The target is the bacterial large ribosomal subunit protein bL9.

Target sequence: MKVILNSDVSKLGYRGEIVNVKDGYFRNFLFPNKLASIATKKVIELAEGRKDKVVMEKKRLLENVQEVMDKLKGLAVEISAKVTDKDTLYAAVSAKDVVDAVMATANVGLEESYVKFDDQIKTLGEHKVAVDFGEGHVVKITMNVVKEA

Starting binder sequence: SMSLEELERESRRLLAEVIRLYREKIGDPREAASRIEPFISQYRIIKEEGDADDYRKQIDLHRWTIEKLLQ

Here is the predicted structure of the unmutated complex.
Amino acid sequence: MKVILNSDVSKLGYRGEIVNVKDGYFRNFLFPNKLASIATKKVIELAEGRKDKVVMEKKRLLENVQEVMDKLKGLAVEISAKVTDKDTLYAAVSAKDVVDAVMATANVGLEESYVKFDDQIKTLGEHKVAVDFGEGHVVKITMNVVKEA
Amino acid sequence: SMSLEELERESRRLLAEVIRLYREKIGDPREAASRIEPFISQYRIIKEEGDADDYRKQIDLHRWTIEKLLQ
Repeated sequence: MKVILNSDVSKLGYRGEIVNVKDGYFRNFLFPNKLASIATKKVIELAEGRKDKVVMEKKRLLENVQEVMDKLKGLAVEISAKVTDKDTLYAAVSAKDVVDAVMATANVGLEESYVKFDDQIKTLGEHKVAVDFGEGHVVKITMNVVKEA
Repeated sequence: SMSLEELERESRRLLAEVIRLYREKIGDPREAASRIEPFISQYRIIKEEGDADDYRKQIDLHRWTIEKLLQ
């Protein structure tokens, strides 16, 4: 029988979920302990509609990520950095430096946590930097590190 | 097959018996009330929005509970 959970129940589900259980389990345990109630057809239909809405909202968020990735595709940004006598950077390029350069160049706001470096960037010239949005959503941008005048 | 009105009447009749048996079998009035409360709550929800199948499930729950209390 279908029941709605009034509380979290270990190995069964969370509060508000509709689960299918054996009649004896409901009548002898779940209902007397106030853990579940009979799920009416109306409640089942509302829960099915809510589940579909959550799936649709997740699709919209993924589409927004794709739009941002399309804006970053082929993007080149420039970072000026102070160098040593050997033309190496005093400090590696940070995720913040990348976020700031992308905002300045493309007007795109990134989280520092999205920026992934294969290796530390301590030299002048062109480097590839990955922007990882999770779930396999990765785009690489070109970063040109130039000597600060 | 029973109409919604007949199903409601049977469910309410059985609910009254469930309440009576819990009060008789459980000496502590607070514990008896706690055991009864889920049955009243379920009855109100099904009366407001339930179909014939919802009532049949509730009637089965009431009958099973009465049988267990009489053992």

All structures and outcomes described here are model predictions, not experimental findings.

The first variant changes the binder's third helix: Q to L at position 58, W to Y at position 64 and E to G at position 67. Q58 only grazes the target's I38, W64 rests on the target's R27 and N28, and E67 has no lasting contact. Carrying these changes, the binder is predicted to attach more firmly. L58 now packs against I38, and Y64 keeps the tryptophan's contacts while adding a hydrogen bond to N28, with G67 staying clear of the target. Both the nonpolar packing and the new bond plausibly help. This variant becomes the parent, the design on which further changes are made.

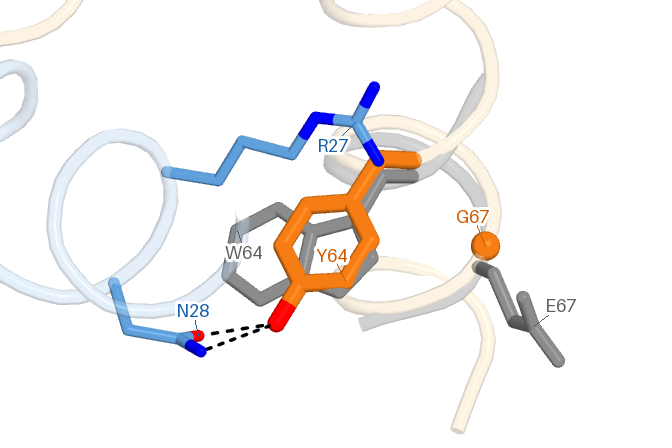
W to Y at position 64 and E to G at position 67, near the target's R27 and N28, with old side chains gray, new ones orange and target residues blue. In every panel, a dashed line is a polar contact in that particular model; only those that persist from model to model count as bonds in the text.

The next variant has R to E at position 35, I to E at 45, E to D at 49 and L to F at 61. R35 and I45 brush the target's P32 and T40 respectively, E49 hydrogen-bonds to T40 and lies against K42, and L61 sits on the target's F26, R27 and F31. Once these changes are introduced, the modelled interaction weakens sharply. D49 forms a salt bridge with K42 but lets go of T40, while F61 reaches the target's I38 and the binder's K57 loses it. Aspartate may be too short, and phenylalanine may crowd its neighbours. The parent is kept.

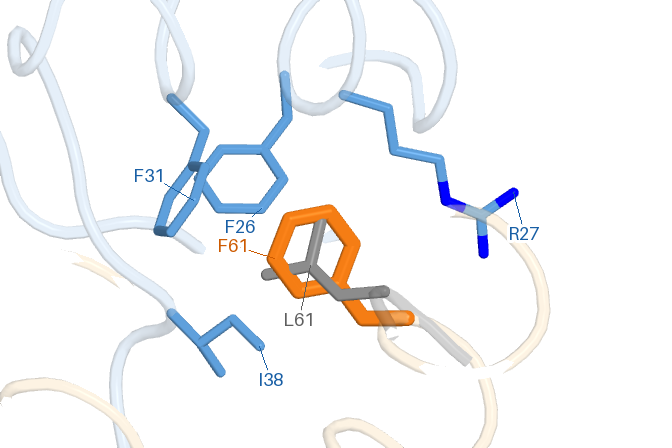
L to F at position 61, with the target's F26, R27, F31 and I38.

Now come F to A at position 39, D to Q at 54 and L to A at 61. F39 and L61 both cover the target's F31, and D54 touches the target's T40 and hydrogen-bonds to the backbone of K41. Introduced into the binder, the changes give a predicted affinity that is severely compromised. A39 hardly reaches F31, A61 loses F26, and Q54 bonds to the backbone of the target's A39 instead. The binder's P38 also leaves F31, so poorer coverage of the aromatic patch is a likely cause.

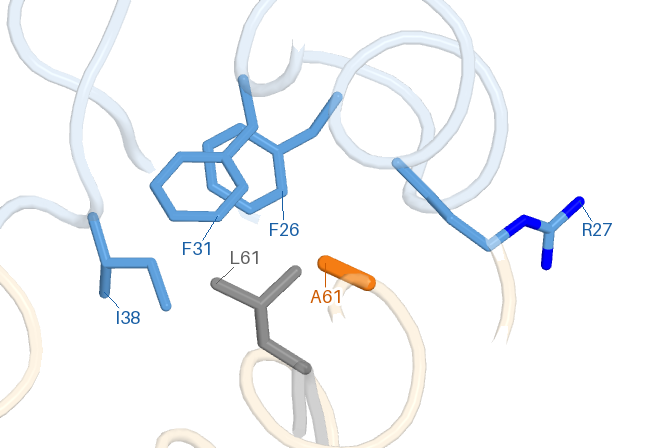
L to A at position 61, with the target's F26, R27, F31 and I38.

Another variant combines D to Y at position 51, L to K at 58, L to I at 61 and Y to D at 64. The old residues meet the target at K41, I38, the aromatic patch and the R27–N28 pair, respectively. Taken as a whole, this variant is expected to bind far less tightly than the parent. No reliable bound arrangement emerges, so its contacts cannot be read. Putting charges in place of two packing side chains may be costly.

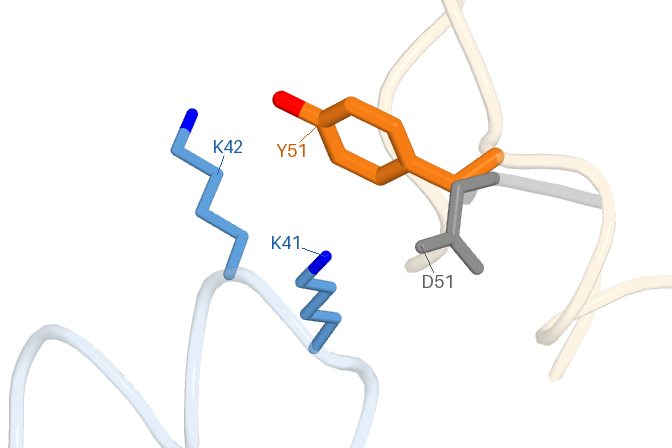
D to Y at position 51, overlaid on the parent's pose beside the target's K41 and K42.

The changes S to A at position 34, L to Q at 61 and K to A at 68 follow. Besides L61 on its patch, they involve S34, which hydrogen-bonds to the target's K34, and K68, which hydrogen-bonds to the target's N28. In silico, they should lower affinity greatly. A34 keeps only a backbone bond, A68 leaves N28, and Q61 loses F26. A polar amide is probably a poor partner for phenylalanine rings, though the missing hydrogen bonds may also count.

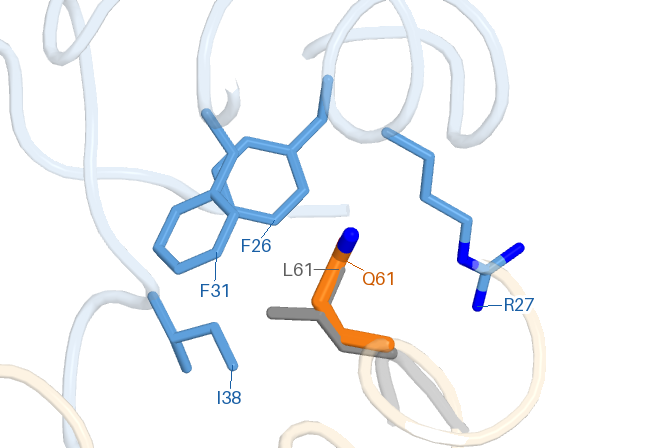
L to Q at position 61, with the target's F26, R27, F31 and I38.

Next are F to W at position 39, Q to E at 42, I to L at 46 and Y to L at 64. F39 and Q42 lie on the target's F31, Q42 also packs on I38 and hydrogen-bonds to its backbone, I46 skims I38 and T40, and Y64 bonds to N28. The thing to know about this set is that it greatly weakens the predicted interaction. The binder has no dependable placement. Glutamate lacks glutamine's hydrogen-bond donor and leucine lacks tyrosine's hydroxyl, and either loss could contribute.

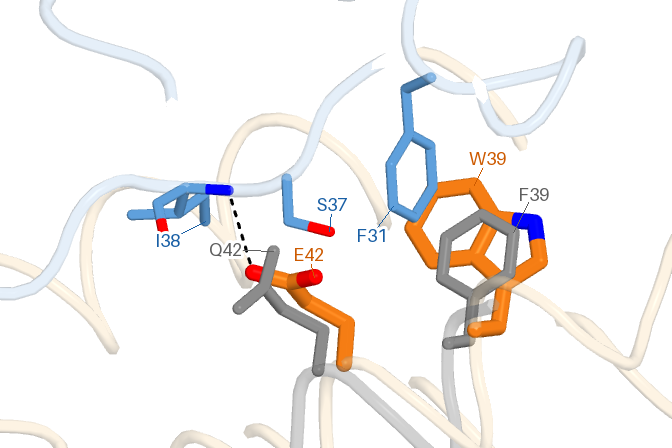
Q to E at position 42 and F to W at position 39, near the target's F31, S37 and I38.

The following variant has F to L at position 39, R to E at 44 and H to R at 62. Only F39 makes steady contact, with the target's F31. Carrying these changes, the binder is expected to attach much less firmly. Its position on the target is uncertain, and the contacts offer no clear explanation. The two charge changes might disturb the binder's own helices.

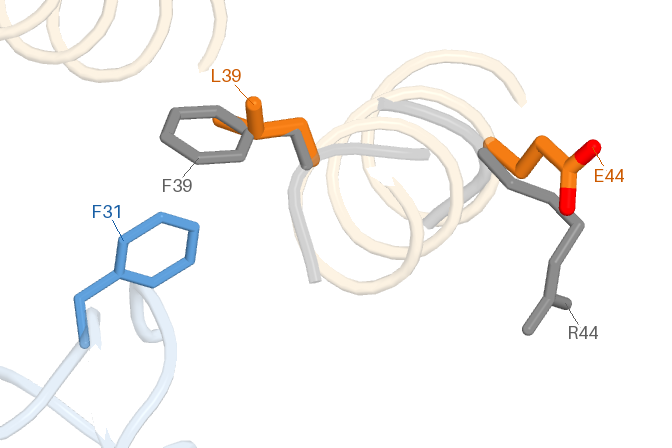
F to L at position 39 and R to E at position 44, with the target's F31.

Consider F to V at position 39, E to D at 49 and K to D at 68, where the parent holds the target's F31, T40 with K42, and N28, respectively. Once these are introduced, the computed interaction weakens greatly. V39 still touches F31, but D68 loses N28, and D49 again gives up T40 while gaining a salt bridge to K42. That bridge apparently cannot make up for what is lost.

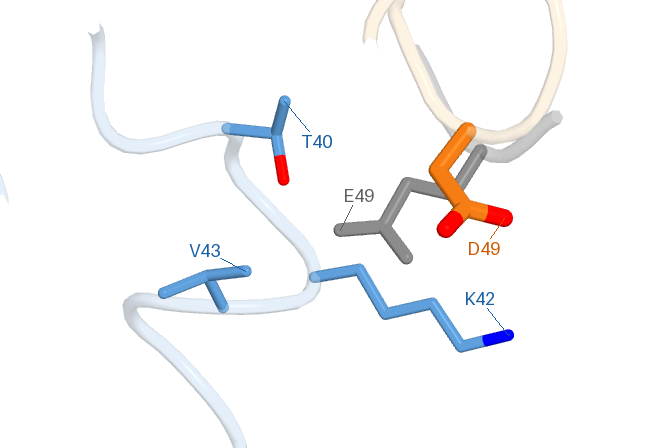
E to D at position 49, with the target's T40, K42 and V43.

A further variant brings S to E at position 34, Q to H at 42, D to G at 54 and L to I at 61. S34, Q42 and D54 hydrogen-bond to the target's K34, I38 and K41, respectively, and L61 covers the aromatic patch. Introduced together, the changes give a predicted affinity that is badly compromised. No trustworthy pose results. Glycine cannot supply the side-chain bond, and both glycine and β-branched isoleucine suit a helix less well than leucine, so the third helix may also suffer.

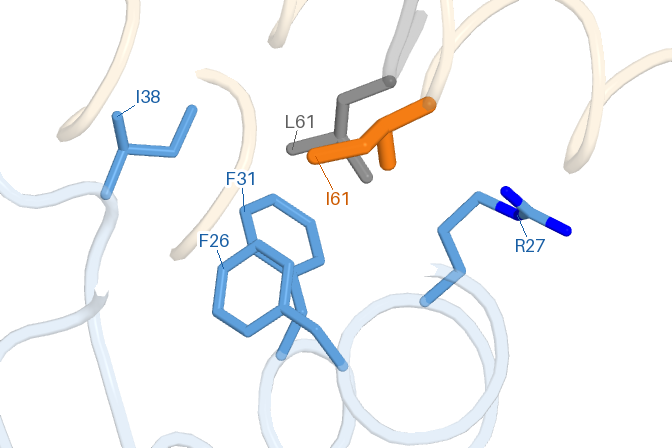
L to I at position 61, with the target's F26, R27, F31 and I38.

Along the third helix, the next changes are K to Y at position 57, L to A at 61 and Y to H at 64. K57 lies on the target's I38, L61 on F26, R27 and F31, and Y64 on R27 and N28. Taken as a whole, the variant may well bind less tightly than the parent, according to the prediction. H64 preserves the bond to N28, and Y57 extends to the target's M1 and D23, but A61 retains only F31, and the binder's D51 and D54 lose K41. The drop is smaller than in the earlier variant with A61, perhaps because the binder's L58 now helps cover F31.

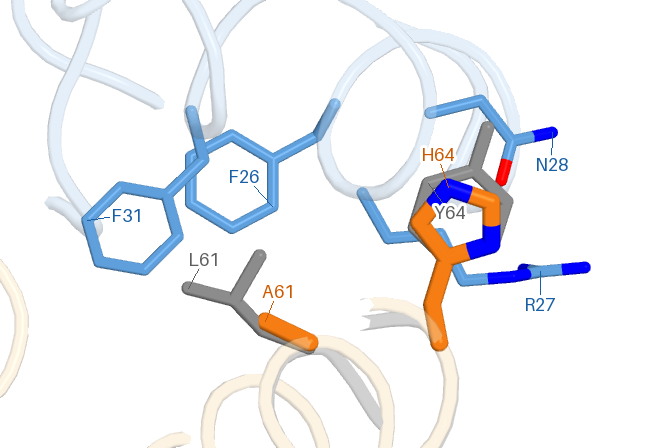
Y to H at position 64 and L to A at position 61, with the parent overlaid on the new pose near the target's F26, R27, N28 and F31.

Then come Q to Y at position 42, E to Y at 49 and L to Q at 61. Q42 bonds to the backbone of the target's I38, E49 bonds to T40, and L61 packs beside Q42 on the target's F31. In silico, these changes should lower affinity steeply. The binder finds no convincing position, possibly because bulky rings fit poorly where flexible polar side chains made bonds, while position 61 again turns polar.

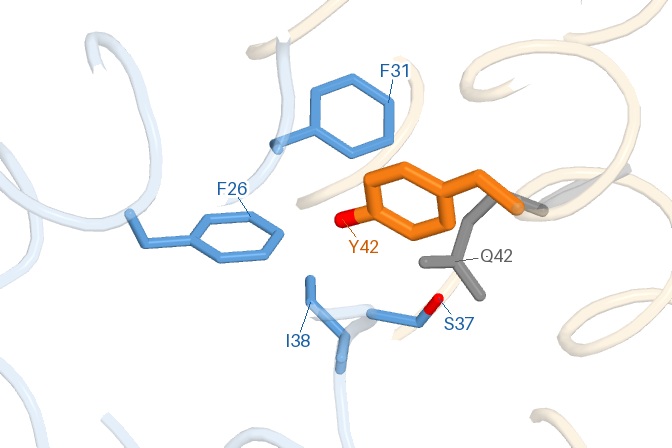
Q to Y at position 42, with the target's F26, F31, S37 and I38.

The next variant has L to I at position 4, F to L at 39 and L to F at 61. L4 has no regular target contact, while F39 and L61 share the target's F31. The thing to know about this combination is that it sharply weakens the modelled interaction. L39 and F61 keep their predecessors' partners, yet the binder's Y64 comes away from the target's N28 altogether. The larger ring at 61 may displace the next turn of the helix.

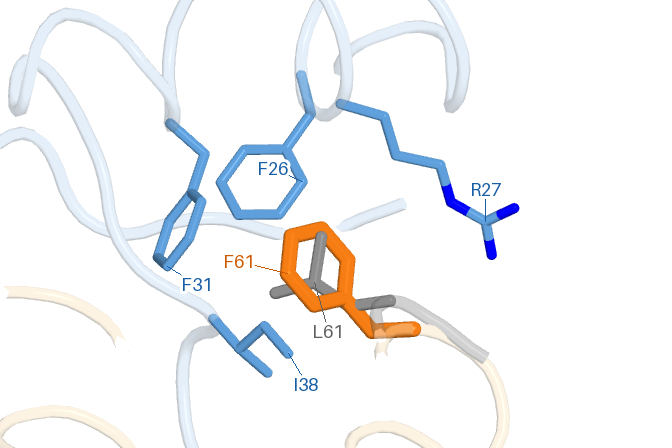
L to F at position 61, with the target's F26, R27, F31 and I38.

Now take M to R at position 2, F to N at 39 and L to F at 58. M2 makes no steady contact, F39 meets the target's F31, and L58 meets I38. Carrying these changes, the binder is predicted to attach with about equal firmness. N39 still lies against F31, F58 only brushes I38, and the binder's R35 settles on the target's P32. A ring at 39 thus seems dispensable, which suggests that the earlier losses involving this position owe much to the accompanying changes. The parent stays in place.

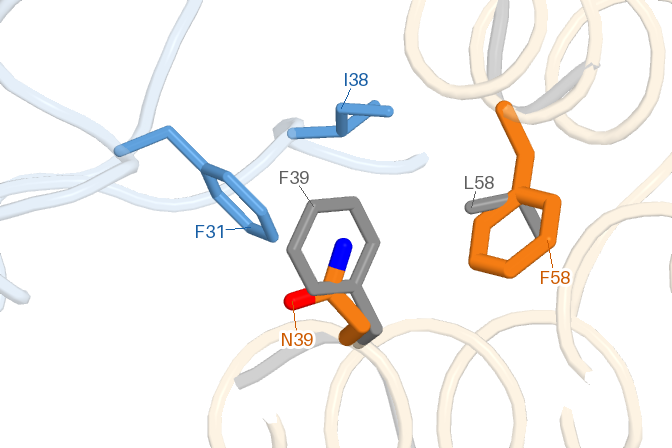
F to N at position 39 and L to F at position 58, with the target's F31 and I38.

Another variant makes I to L at position 46, D to N at 54 and Y to F at 64. I46 skims the target's I38 and T40, D54 bonds to the backbone of K41, and Y64 bonds to N28. Once these are introduced, the predicted interaction weakens greatly. L46 packs on I38, but N54 loses contact, and F64 packs without the hydrogen bond. The binder's E49 also shifts from the target's T40 to the backbone of K41 and K42. Small chemical changes appear to unsettle the polar contacts at both sites.

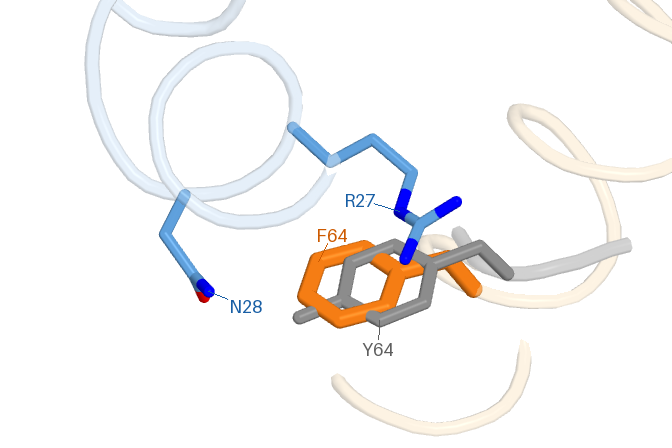
Y to F at position 64, with the target's R27 and N28.

The changes E to Q at position 49, D to E at 51 and L to Y at 58 come next. E49 engages the target's T40 and K42, D51 lies against K41, and L58 against I38. Introduced into the binder, they give a computed affinity that is essentially conserved. Q49 keeps the bond to T40, E51 adds a salt bridge to K41, and Y58 still packs on I38. Set beside the aspartate variants, this suggests that reach matters more than charge at 49. These changes are not carried forward.

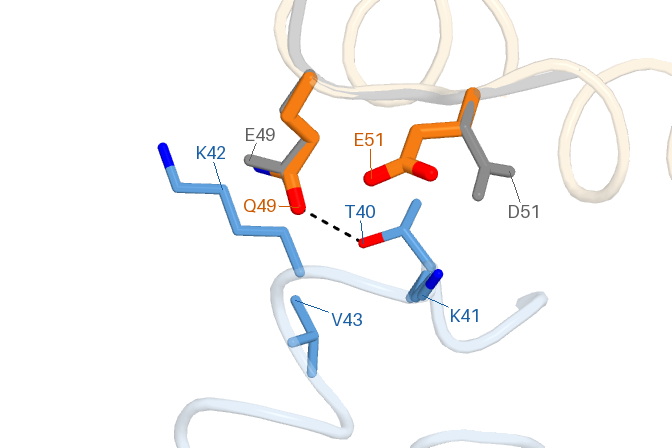
E to Q at position 49 and D to E at position 51, with the target's T40, K41, K42 and V43.

Next are E to R at position 37, I to E at 45 and L to M at 61. E37 and I45 lightly touch the target's K34 and T40 respectively, and L61 occupies the aromatic patch. Taken as a whole, the variant is expected to bind much less tightly than the parent. M61 keeps leucine's partners, but R37 puts a positive charge near K34, and E45 moves onto T40 as the binder's E49 loses it. Repulsion and the broken hydrogen bond are both plausible causes.

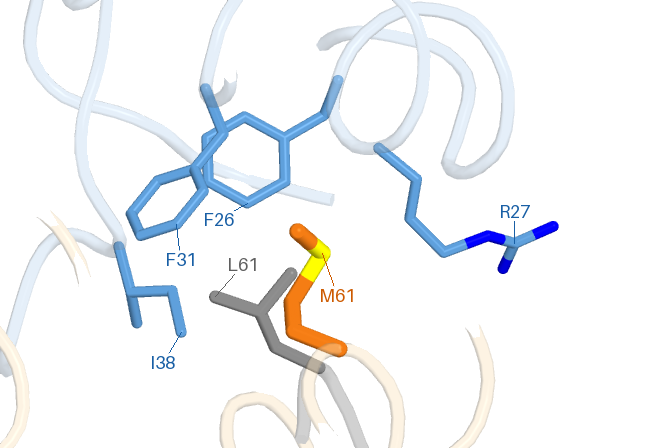
L to M at position 61, with the target's F26, R27, F31 and I38.

The following variant has E to A at position 5, S to N at 34, G to K at 50 and K to L at 57. E5 and G50 have no stable target contacts, S34 hydrogen-bonds to the target's K34, and K57 lies on I38. In silico, the changes should raise affinity. L57 packs on I38, A5 and K50 remain uninvolved, and N34 only grazes K34, so the serine's bonds seem expendable. Leucine probably suits the nonpolar I38 better than lysine does, though its share of the gain is not isolated. This variant becomes the parent.

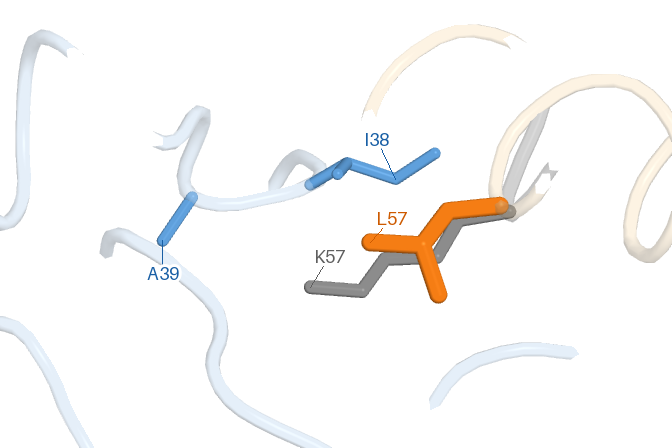
K to L at position 57, with the target's I38 and A39.

On this parent come E to K at position 37, D to P at 51, L to N at 61 and Y to R at 64. Here E37 and D51 form salt bridges with the target's K34 and K41, while L61 and Y64 keep their usual partners. The thing to know about these changes is that they greatly weaken the predicted interaction. No credible pose remains. K37 and R64 would bring positive charge toward the target's K34 and R27, and P51 and N61 would give up a salt bridge and nonpolar packing. The parent is kept.

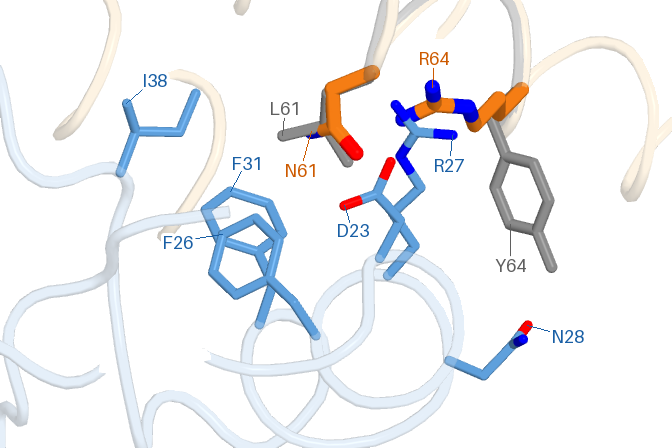
L to N at position 61 and Y to R at position 64, overlaid on the parent's pose near the target's F26, R27, N28 and F31.

The best design overall is that last parent, which carries A5, N34, K50, L57, L58, Y64 and G67. It is predicted to bind better than the starting design, with a confidently modelled interface.

Final binder sequence: SMSLAELERESRRLLAEVIRLYREKIGDPREAANRIEPFISQYRIIKEEKDADDYRLLIDLHRYTIGKLLQ

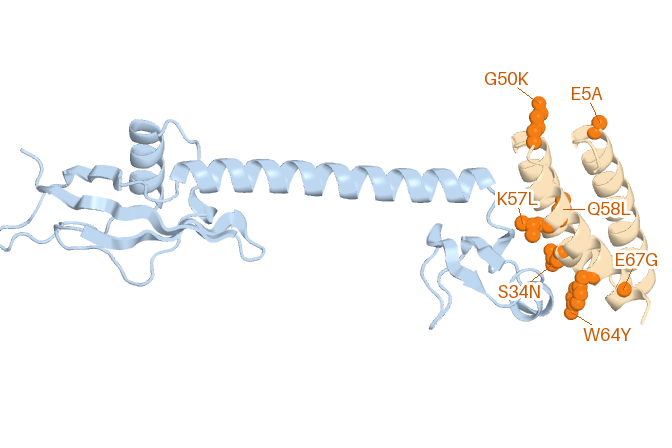
The final complex, with the target pale blue, the binder pale orange and side chains that differ from the start as orange spheres.

Against this target, the predictions favor a nonpolar centre with well-placed polar contacts around it. The binder's L61 covers the target's F26, R27 and F31, and every variant replacing it fares worse, although always in company with other changes. Leucines at 57 and 58 suit the target's I38, with aromatic residues tolerated at 58. The binder's P38 and F39 complete the cover of F31, and position 39 can also accept asparagine.

Around that centre, the favored binder residues are glutamine at 42 and aspartate at 54 for bonds to the target's backbone, glutamate or glutamine at 49 to reach T40, and tyrosine at 64 with lysine at 68 for N28. Acidic side chains at 37 and 51 complement the target's K34 and K41. The predictions argue against changing the size or polarity of residue 61, shortening residue 49, removing the hydrogen-bonding group at 64, and placing positive charge opposite the target's K34.